# Mutating a nanobody against Thoeris protein ThsB

The target is the bacterial Thoeris protein ThsB, a TIR-like domain-containing protein.

Target sequence: MTRKVFFSFHYEPDIQRAHVVRNSWVTKKDREQAGFFDSSVFEAKKRTSDDAIATFLKAGLQGASVTCVLTGAQTAYREWVRYEILQSFKDGRGLINVAIHTISNLKGLKTTAGANPLSLLGGEVKGDTLHFKEHNGSKWVWTSRVKSMPLAGVAYDLGGRSNFTFDQLFPSFEWSSDGGYDNLGTWVEDAAQAAGR

Starting nanobody, numbered sequentially along the chain: EVKLVESGGGLVQPGGSLRLSCAASGSIDDYNDMGWYRQTPGKQRDLVADIFRSGLIFYGDSVKGRFTISRDNTKNTVYLQMNSLKPEDTAVYYCYGQSLLGDDYWGQGTQVTVSS

This is the structural model for those sequences.
Amino acid sequence: MTRKVFFSFHYEPDIQRAHVVRNSWVTKKDREQAGFFDSSVFEAKKRTSDDAIATFLKAGLQGASVTCVLTGAQTAYREWVRYEILQSFKDGRGLINVAIHTISNLKGLKTTAGANPLSLLGGEVKGDTLHFKEHNGSKWVWTSRVKSMPLAGVAYDLGGRSNFTFDQLFPSFEWSSDGGYDNLGTWVEDAAQAAGR
Amino acid sequence: EVKLVESGGGLVQPGGSLRLSCAASGSIDDYNDMGWYRQTPGKQRDLVADIFRSGLIFYGDSVKGRFTISRDNTKNTVYLQMNSLKPEDTAVYYCYGQSLLGDDYWGQGTQVTVSS
């Protein structure tokens, strides 16, 4: 089955590494992607509100079966990367994290491993409602951009958990050591099937 | 609807040159990046060149130093100048563009044949 993948990453420092991953995806038969988010594009188009950005990102996520976070040194702390993950959970997309710090940039340089963004996002069940939380560097706080959802609408098996982080539900890989060039397709397919896609 | 239209393909002898053009139906500033991929029968597409709005450029390893990608915003066109052509450059060349929403667009392809 052809899969559309949304790649979520920290554009400015990691675009050259992310291009390696995107190139490995778009060059194979029967593949689609929703593409890369670049916040500087909003500045050039005279962005006026966070609601306009969220609407744009929802449009970019539409039709994607899987959101693949490409994680460099600072990716886990990016507000709009967190939004893409939370919205993907709410919409029942497959979710995976792929660390890309070992991919060389055009100057041949790697970067440092960053935190797993899935470990800084989570949920808590309150009655019939799932509420989303995020770590701000000091403590867990409720998310403000992605509203809670009915528990009945959750696409994933929570394993009886009423309190969890996303890394307990969704896998993480490292591009180089886990053979990402050969295995990204399998990771995407497994994630989509786990989400009922 | 977005459309990408290639032109400039053809038959050329080894060592020759060609220039491919890709005309976009809207402003090329509305693309995150535009570029070229090529495909031989039975193989997957390979990156040839890709140019970003920022001016960042990527080339495939086998074409570095021989091919040059450029864009002309006034003509809404991306060019691929191909010099020192070799028989292994024979392929269908596809224009590629990714919208600011991350949707991929492909042209119909233009055949380049390098043969003596």
């Amino acid at each position: 089955m052809t899969r559309k993948v949304f790649f979520s990453f920290h554009y400015e420092p990691d675009i050259q590494r992310a291009h390696v991953v995107r190139n490995s995806w778009v060059t194979k038969k029967d593949r689609e992607q929703a593409g890369f988010f670049d916040s500087s594009v909003f500045e050039a188009k005279k962005r006026t509100s966070d609601d306009a950005i969220a609407t744009f990102l929802k449009a970019g996520l539409q039709g994607a079966s899987v959101t693949c976070v490409l994680t460099g040194a600072q990716t886990a702390y990016r507000e709009w990367v967190r939004y893409e993950i939370l919205q993907s959970f709410k919409d029942g997309r497959g979710l995976i994290n792929v660390a890309i710090h070992t991919i060389s940039n055009l100057k041949g340089l790697k970067t440092t491993a960053g935190a797993n963004p899935l470990s800084l996002l989570g949920g808590e069940v309150k009655g019939d409602t799932l509420h989303f939380k995020e770590h701000n560097g000091s403590k867990w706080v409720w998310t403000s951009r992605v509203k809670s959802m009915p528990l009945a609408g959750v696409a994933y098996d929570l394993g009886g958990r009423s309190n969890f982080t996303f890394d307990q539900l969704f896998p993480s890989f490292e591009w180089s050591s886990d053979g990402g060039y050969d295995n990204l397709g399998t990771w995407v397919e497994d994630a989509a099937q786990a989400a009922g896609r | 609807e977005v459309k990408l239209v290639e032109s400039g393909g053809g038959l050329v002898q080894p060592g020759g040159s060609l220039r491919l053009s890709c005309a976009a139906s809207g402003s090329i500033d509305d693309y995150n990046d535009m570029g070229w991929y090529r495909q031989t029968p039975g193989k997957q597409r390979d990156l040839v060149a890709d140019i970003f709005r920022s001016g960042l450029i990527f080339y495939g390893d086998s074409v570095k130093g021989r091919f040059t990608i450029s864009r002309d915003n006034t003509k809404n066109t991306v060019y691929l100048q191909m010099n020192s052509l070799k028989p292994e450059d024979t392929a269908v060349y596809y224009c590629y563009g990714q919208s600011l929403l991350g949707d991929d667009y492909w042209g119909q392809g233009t055949q380049v044949t390098v043969s003596s």

Every structure and binding outcome here comes from prediction, and nothing has been measured.

## L101I

If L101I goes ahead, it is predicted to bind about as well as the parent sequence, meaning the best design so far. Leu101, in the binder's CDR3, rests against target Phe56, whereas Ile101 only grazes target Ala59 and Gly60. The position seems to tolerate either hydrophobic shape. With no clear gain, the starting design remains the parent.

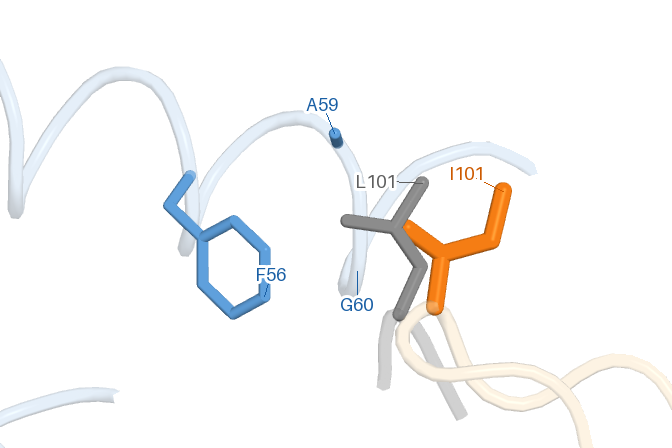
L101I, with the old side chain gray, the new one orange, and target Phe56, Ala59 and Gly60 blue. Only one of the repeated predictions is pictured each time, with dashes for its possible hydrogen bonds; the text follows the consensus of the predictions, so the two can differ.

## Q98E

For mutation Q98E, the predicted binding is weakened relative to the parent sequence. In CDR3, Gln98 hydrogen-bonds to target Arg22 and the backbone of target Phe36. Glu98 forms a salt bridge with Arg22 and a hydrogen bond to target Gln33, but only packs against Phe36.

A carboxylate cannot donate a hydrogen bond as an amide can, and Arg22 already pairs with binder Asp33 and Asp50, so another acid may cost more than it returns. Gln98 stays.

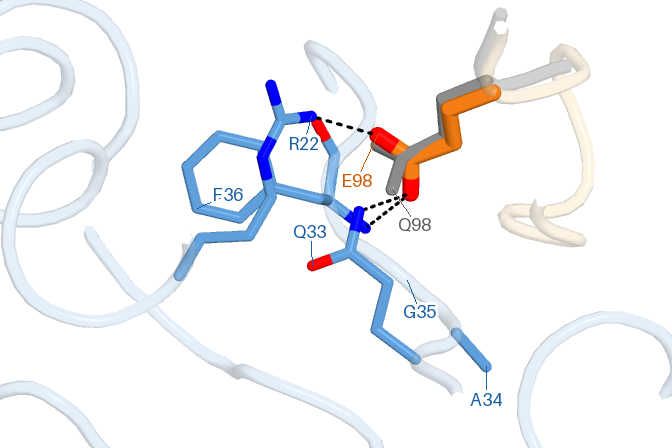
Q98E beside target Arg22, Gln33 and Phe36.

## D50L/L101M/G102Q

D50L/L101M/G102Q appears to impair predicted binding severely. In the parent, CDR2 Asp50 hydrogen-bonds to target His19 and pairs with target Arg22, and leucine can do neither. In CDR3, methionine replaces the leucine on target Phe56, and glutamine adds bulk where Gly102 skims target Gln33, Ala34 and Gly35. The variant cannot be placed reliably on the target, so these liabilities remain inferences, and it is dropped.

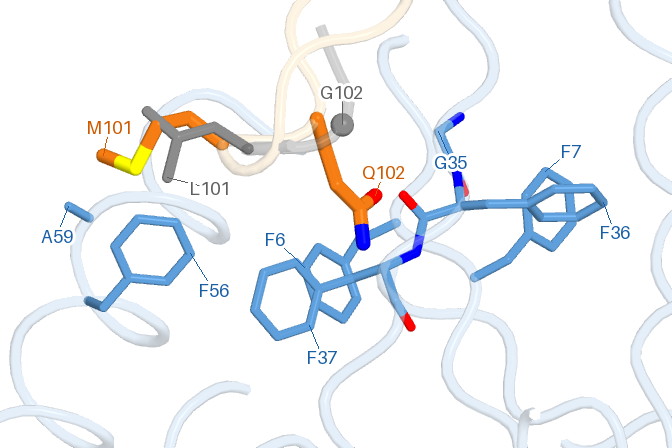
G102Q and L101M near target Phe6, Gly35, Phe37 and Phe56.

## D33E/L100V/D103I

For D33E/L100V/D103I, the computed call is far worse. The parent has salt bridges from CDR1 Asp33 to target Arg22 and from CDR3 Asp103 to target Lys4, while its Leu100 brushes target Phe56. Glutamate keeps the charge at 33 but extends its reach, valine shortens 100, and isoleucine removes the charge at 103. No dependable pose emerges to show which matters, and the parent stands.

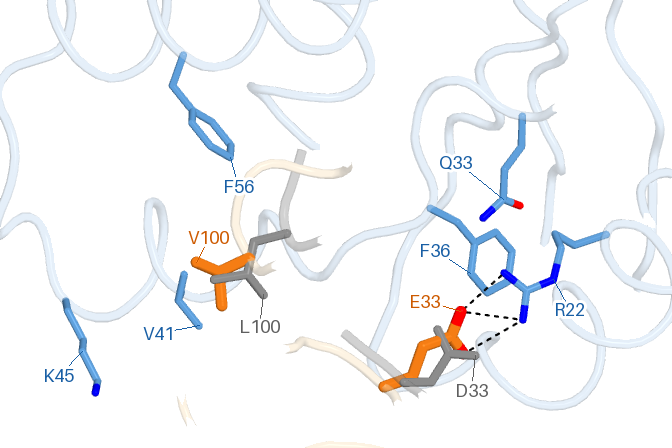
L100V and D33E with target Arg22, Phe36 and Phe56.

## N32D/I57S/F58G

Under the N32D/I57S/F58G variant, interaction with the target is predicted to be strongly disfavoured. Binder Phe58, in CDR2, lies against target Gln16, His19 and Leu106, whereas binder Asn32 and Ile57 make only glancing contacts. Removing the ring is a plausible cause, but the mutations come together and the resulting pose is uncertain. None is kept.

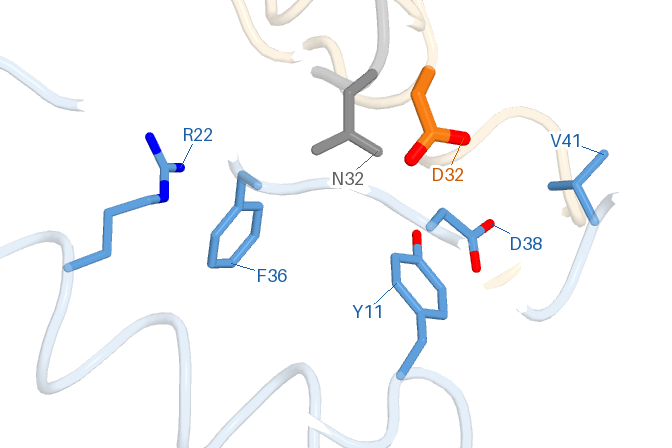
N32D among target Tyr11, Arg22, Phe36 and Asp38.

## D104G

If D104G goes ahead, the parent sequence is expected to be outperformed as a binder. CDR3 Asp104 packs against target Gln33 and hydrogen-bonds to it, while Gly104 hardly reaches it. Elsewhere, binder Gln98 gains packing against target Phe36 and binder Trp106 against target Val26, although binder Tyr96 no longer leans on target Arg22.

Glycine's small size and backbone freedom may let its neighbours settle more favourably, which would make a direct contact worth giving up. D104G enters the parent sequence.

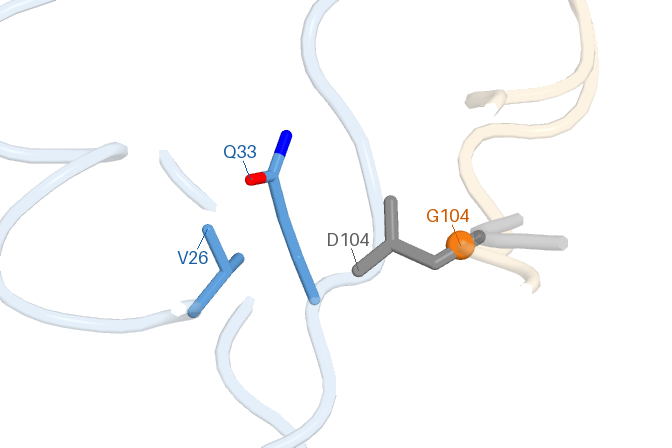
D104G next to target Val26 and Gln33.

## Q98N

For mutation Q98N, the predicted binding is improved relative to the new parent. There, Gln98 hydrogen-bonds to target Arg22 and Gln33 and packs against target Phe36. Asn98, a methylene shorter, lets go of Arg22, keeps the other contacts and adds a hydrogen bond to the Phe36 backbone. Taken with Q98E, this suggests that the site prefers a compact, neutral amide. Q98N is carried forward.

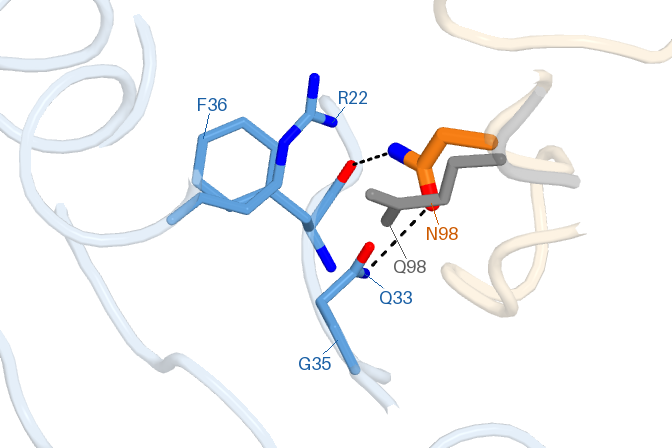
Q98N with target Arg22, Gln33, Gly35 and Phe36.

## R53M/Y96D/D103L

R53M/Y96D/D103L appears to impair modelled binding greatly. Binder position 53 just grazes target Val41 with either side chain. The visible losses are in and beside CDR3: Asp96 lacks the tyrosine's hydrogen bond to target Gln33, Leu103 cannot pair with target Lys4, and binder Trp106 comes away from target Val26. Their separate costs are unknown, and the variant is set aside.

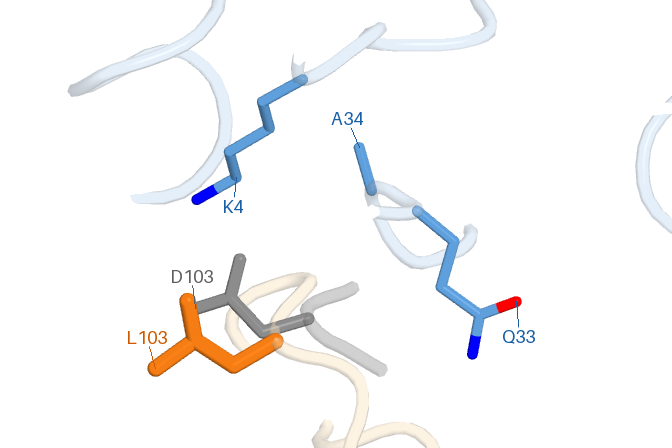
D103L near target Lys4, Gln33 and Ala34.

## G102L

For G102L, the predicted call is worse. Binder Gly102 hydrogen-bonds through its backbone to target Gln33. Leu102 instead makes a backbone bond with target Gly35 and packs among target Phe6, Phe37, Phe56 and Gly60. These contacts look attractive and do not explain the result. Perhaps accommodating a side chain strains the loop. The parent keeps its glycine.

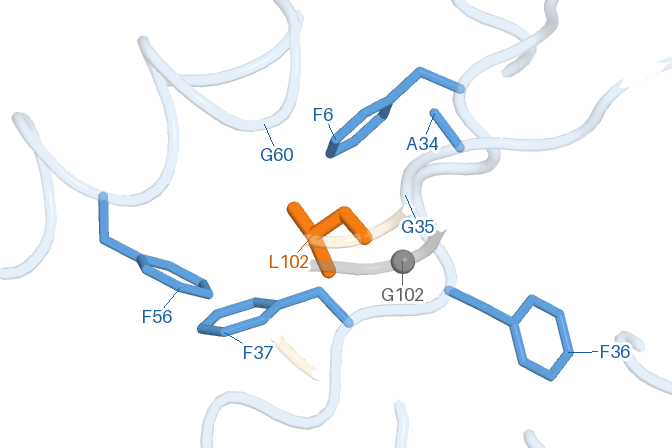
G102L among target Phe6, Gly35, Phe37, Phe56 and Gly60.

## D33Y/F58Y/L100Y

With D33Y/F58Y/L100Y, interaction with the target is expected to be heavily disfavoured. Tyrosine at binder position 33 cannot form the salt bridge to target Arg22. At 58 it adds a hydroxyl to a ring already seated on target Gln16, His19 and Leu106, and at 100 it adds bulk near target Phe37 and Phe56. The lost charge is a reasonable suspect, but there is no trustworthy pose to examine. The parent is retained.

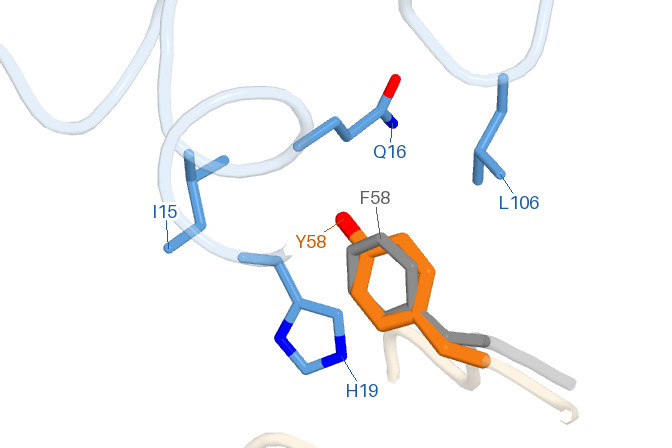
F58Y beside target Ile15, Gln16, His19 and Leu106.

## G102D

If G102D goes ahead, the parent sequence is predicted to be by far the better binder. Asp102 trades glycine's backbone bond to target Gln33 for hydrogen bonds to the backbone of target Gly35 and Phe36, and it presses against target Phe6. As with leucine, new contacts accompany a poorer result. Any side chain may disturb this loop, and partly burying a charge beside aromatic rings could add a further penalty. Gly102 stays.

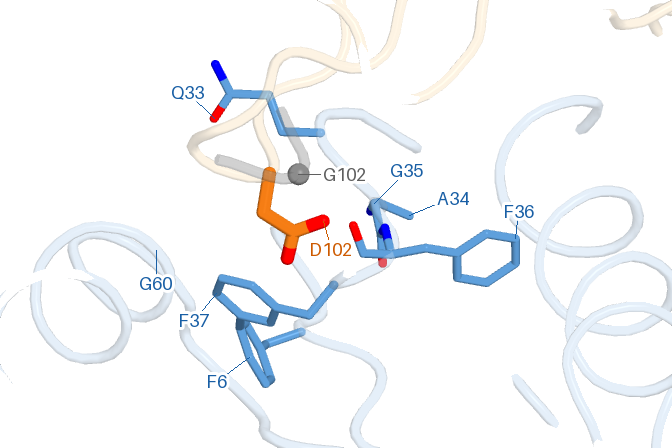
G102D with target Phe6, Gln33, Gly35 and Phe36.

## L56K/F58V/G102D

For L56K/F58V/G102D, the computed binding is greatly weakened relative to the parent. Lysine puts a charge where CDR2 Leu56 meets the hydrophobic target Ile15, and valine offers less packing surface than binder Phe58. The complex has no reliable pose. Since G102D is already very damaging alone, this discarded variant says little about its CDR2 mutations.

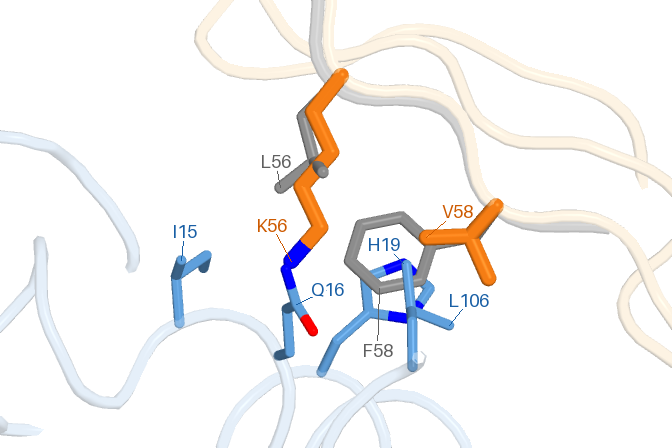
L56K and F58V, laid onto the parent's pose, near target Ile15, Gln16, His19 and Leu106.

## F52L/L100I/G104L

F52L/L100I/G104L appears to impair predicted binding sharply. In CDR2, Phe52 spans target Tyr11, Ile15, His19 and Phe36, but Leu52 retains only Ile15. Binder Ile100 now meets target Val41, and binder Leu104 meets target Val26 and Ala34, yet these and other gains do not compensate. Losing the broad aromatic face and losing the glycine at 104 could both contribute. The parent is unchanged.

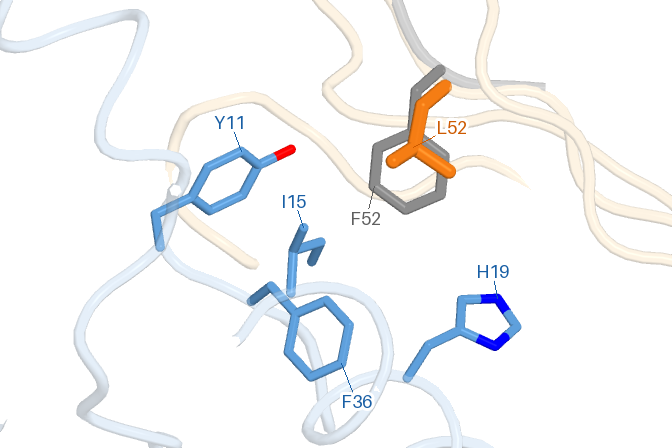
F52L among target Tyr11, Ile15, His19 and Phe36.

## N32F

For N32F, the modelled call is far worse. In the current parent, CDR1 Asn32 hydrogen-bonds to the backbone of target Phe36. A phenyl ring cannot make that bond, and Phe32 finds no lasting contact. Binder Tyr31 newly packs against target Val41 and Lys45, which suggests a shift in how the loop sits. A small polar side chain seems to fit better, and Asn32 is kept.

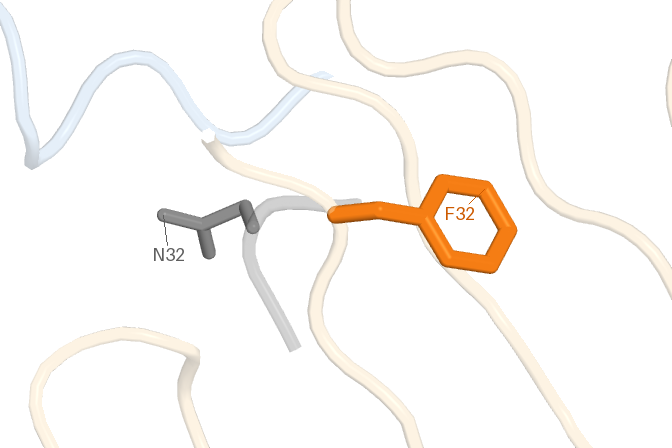
N32F, with the parent laid onto the new pose and no target residue close enough to draw.

## L56M

Under the L56M variant, interaction with the target is predicted to be disfavoured. Binder Leu56 packs against target Ile15, and Met56 keeps that contact while also reaching target Gln16. The contacts do not account for the decline, though the more flexible methionine may cost more to hold in place. Leu56 remains.

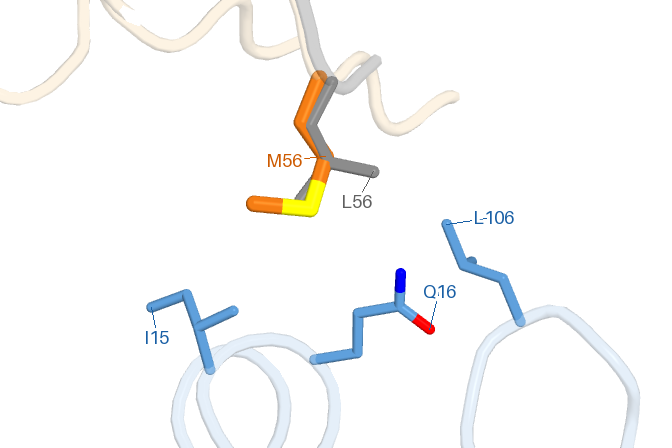
L56M beside target Ile15, Gln16 and Leu106.

## R53I/L101I/D103T

If R53I/L101I/D103T goes ahead, it is expected to outperform the parent sequence as a binder. Ile53 loses arginine's faint contact with target Val41. Ile101 stays on target Phe56 but no longer packs against target Ala59, and Thr103 gives up the salt bridge to target Lys4. Meanwhile binder Tyr96 gains packing against target Val26 and Gln33, as binder Tyr37 leaves Val26.

The Lys4 salt bridge is evidently dispensable in this setting. No single mutation can take the credit, and L101I alone is neutral in the starting design. All three join the parent sequence.

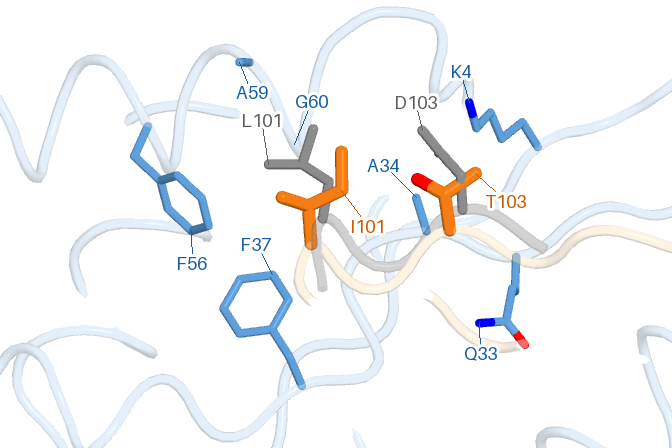
L101I and D103T with target Lys4, Gln33, Phe56 and Ala59.

## N32E/N98Q/T103N

For N32E/N98Q/T103N, the predicted binding is much weaker than the parent's. Binder Glu32 gains a hydrogen bond to target Tyr11 and a salt bridge to target Lys45, binder Gln98 bonds to target Arg22, and binder Asn103 bonds to target Lys4. However, positions 32 and 98 lose their hydrogen bonds to the backbone of target Phe36. Together with Q98N and N32F, this suggests that the backbone bonds are worth more than the new side-chain pairings. The variant is not adopted.

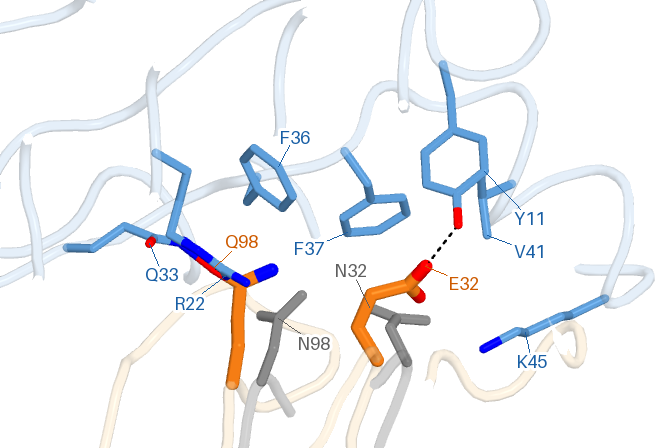
N98Q and N32E with target Tyr11, Arg22, Gln33, Phe36 and Lys45.

## What the predictions favour for ThsB

The best design overall is R53I/Q98N/L101I/D103T/D104G. It is predicted to bind far better than the starting nanobody, and its interface is modelled with confidence.

Final sequence: EVKLVESGGGLVQPGGSLRLSCAASGSIDDYNDMGWYRQTPGKQRDLVADIFISGLIFYGDSVKGRFTISRDNTKNTVYLQMNSLKPEDTAVYYCYGNSLIGTGYWGQGTQVTVSS

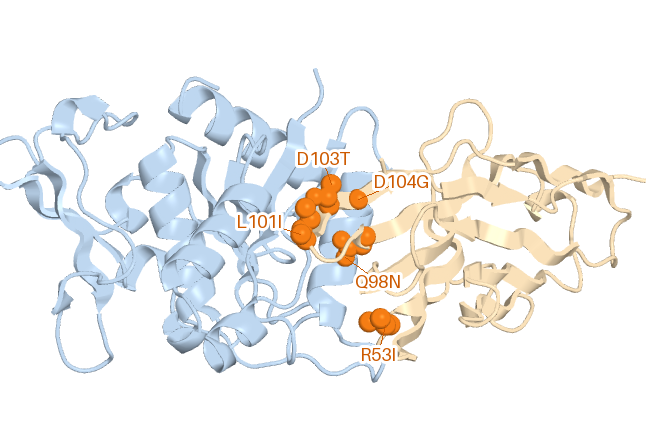
The final complex, with the target pale blue, the binder pale orange, and side chains that differ from the start as orange spheres.

On the target's helical surface, the predictions favour short acids at binder positions 33 and 50, paired with target Arg22. Alongside them, binder Phe52, Leu56 and Phe58 supply aromatic and aliphatic packing over target Tyr11, Ile15, Gln16, His19 and Leu106. Of these binder positions, only 56 is varied alone, so support for the others is less direct. The framework also contributes, though it is never mutated: binder Tyr37, Gln44, Arg45 and Trp106 together engage target Asn23, Val26, Thr27, Lys28 and Tyr181.

Along target Gln33 to Phe36, the predictions favour small residues that allow close hydrogen bonding. Binder Asn32 and Asn98 bond to the target backbone, Gly102 pairs its own backbone with it, and Gly104 probably gives the loop room. Binder Tyr96 holds target Gln33, leucine or isoleucine at 101 suits target Phe56, and position 103 needs no charge.

The changes to avoid are side chains at binder position 102, bulk at 32, a longer or acidic residue at 98, methionine at 56, and combinations that disturb the acids at 33 and 50, the CDR2 rings or Tyr96. Extra contacts alone are a poor guide here, since predicted binding seems to depend more on how well the binder's loops fit the target backbone.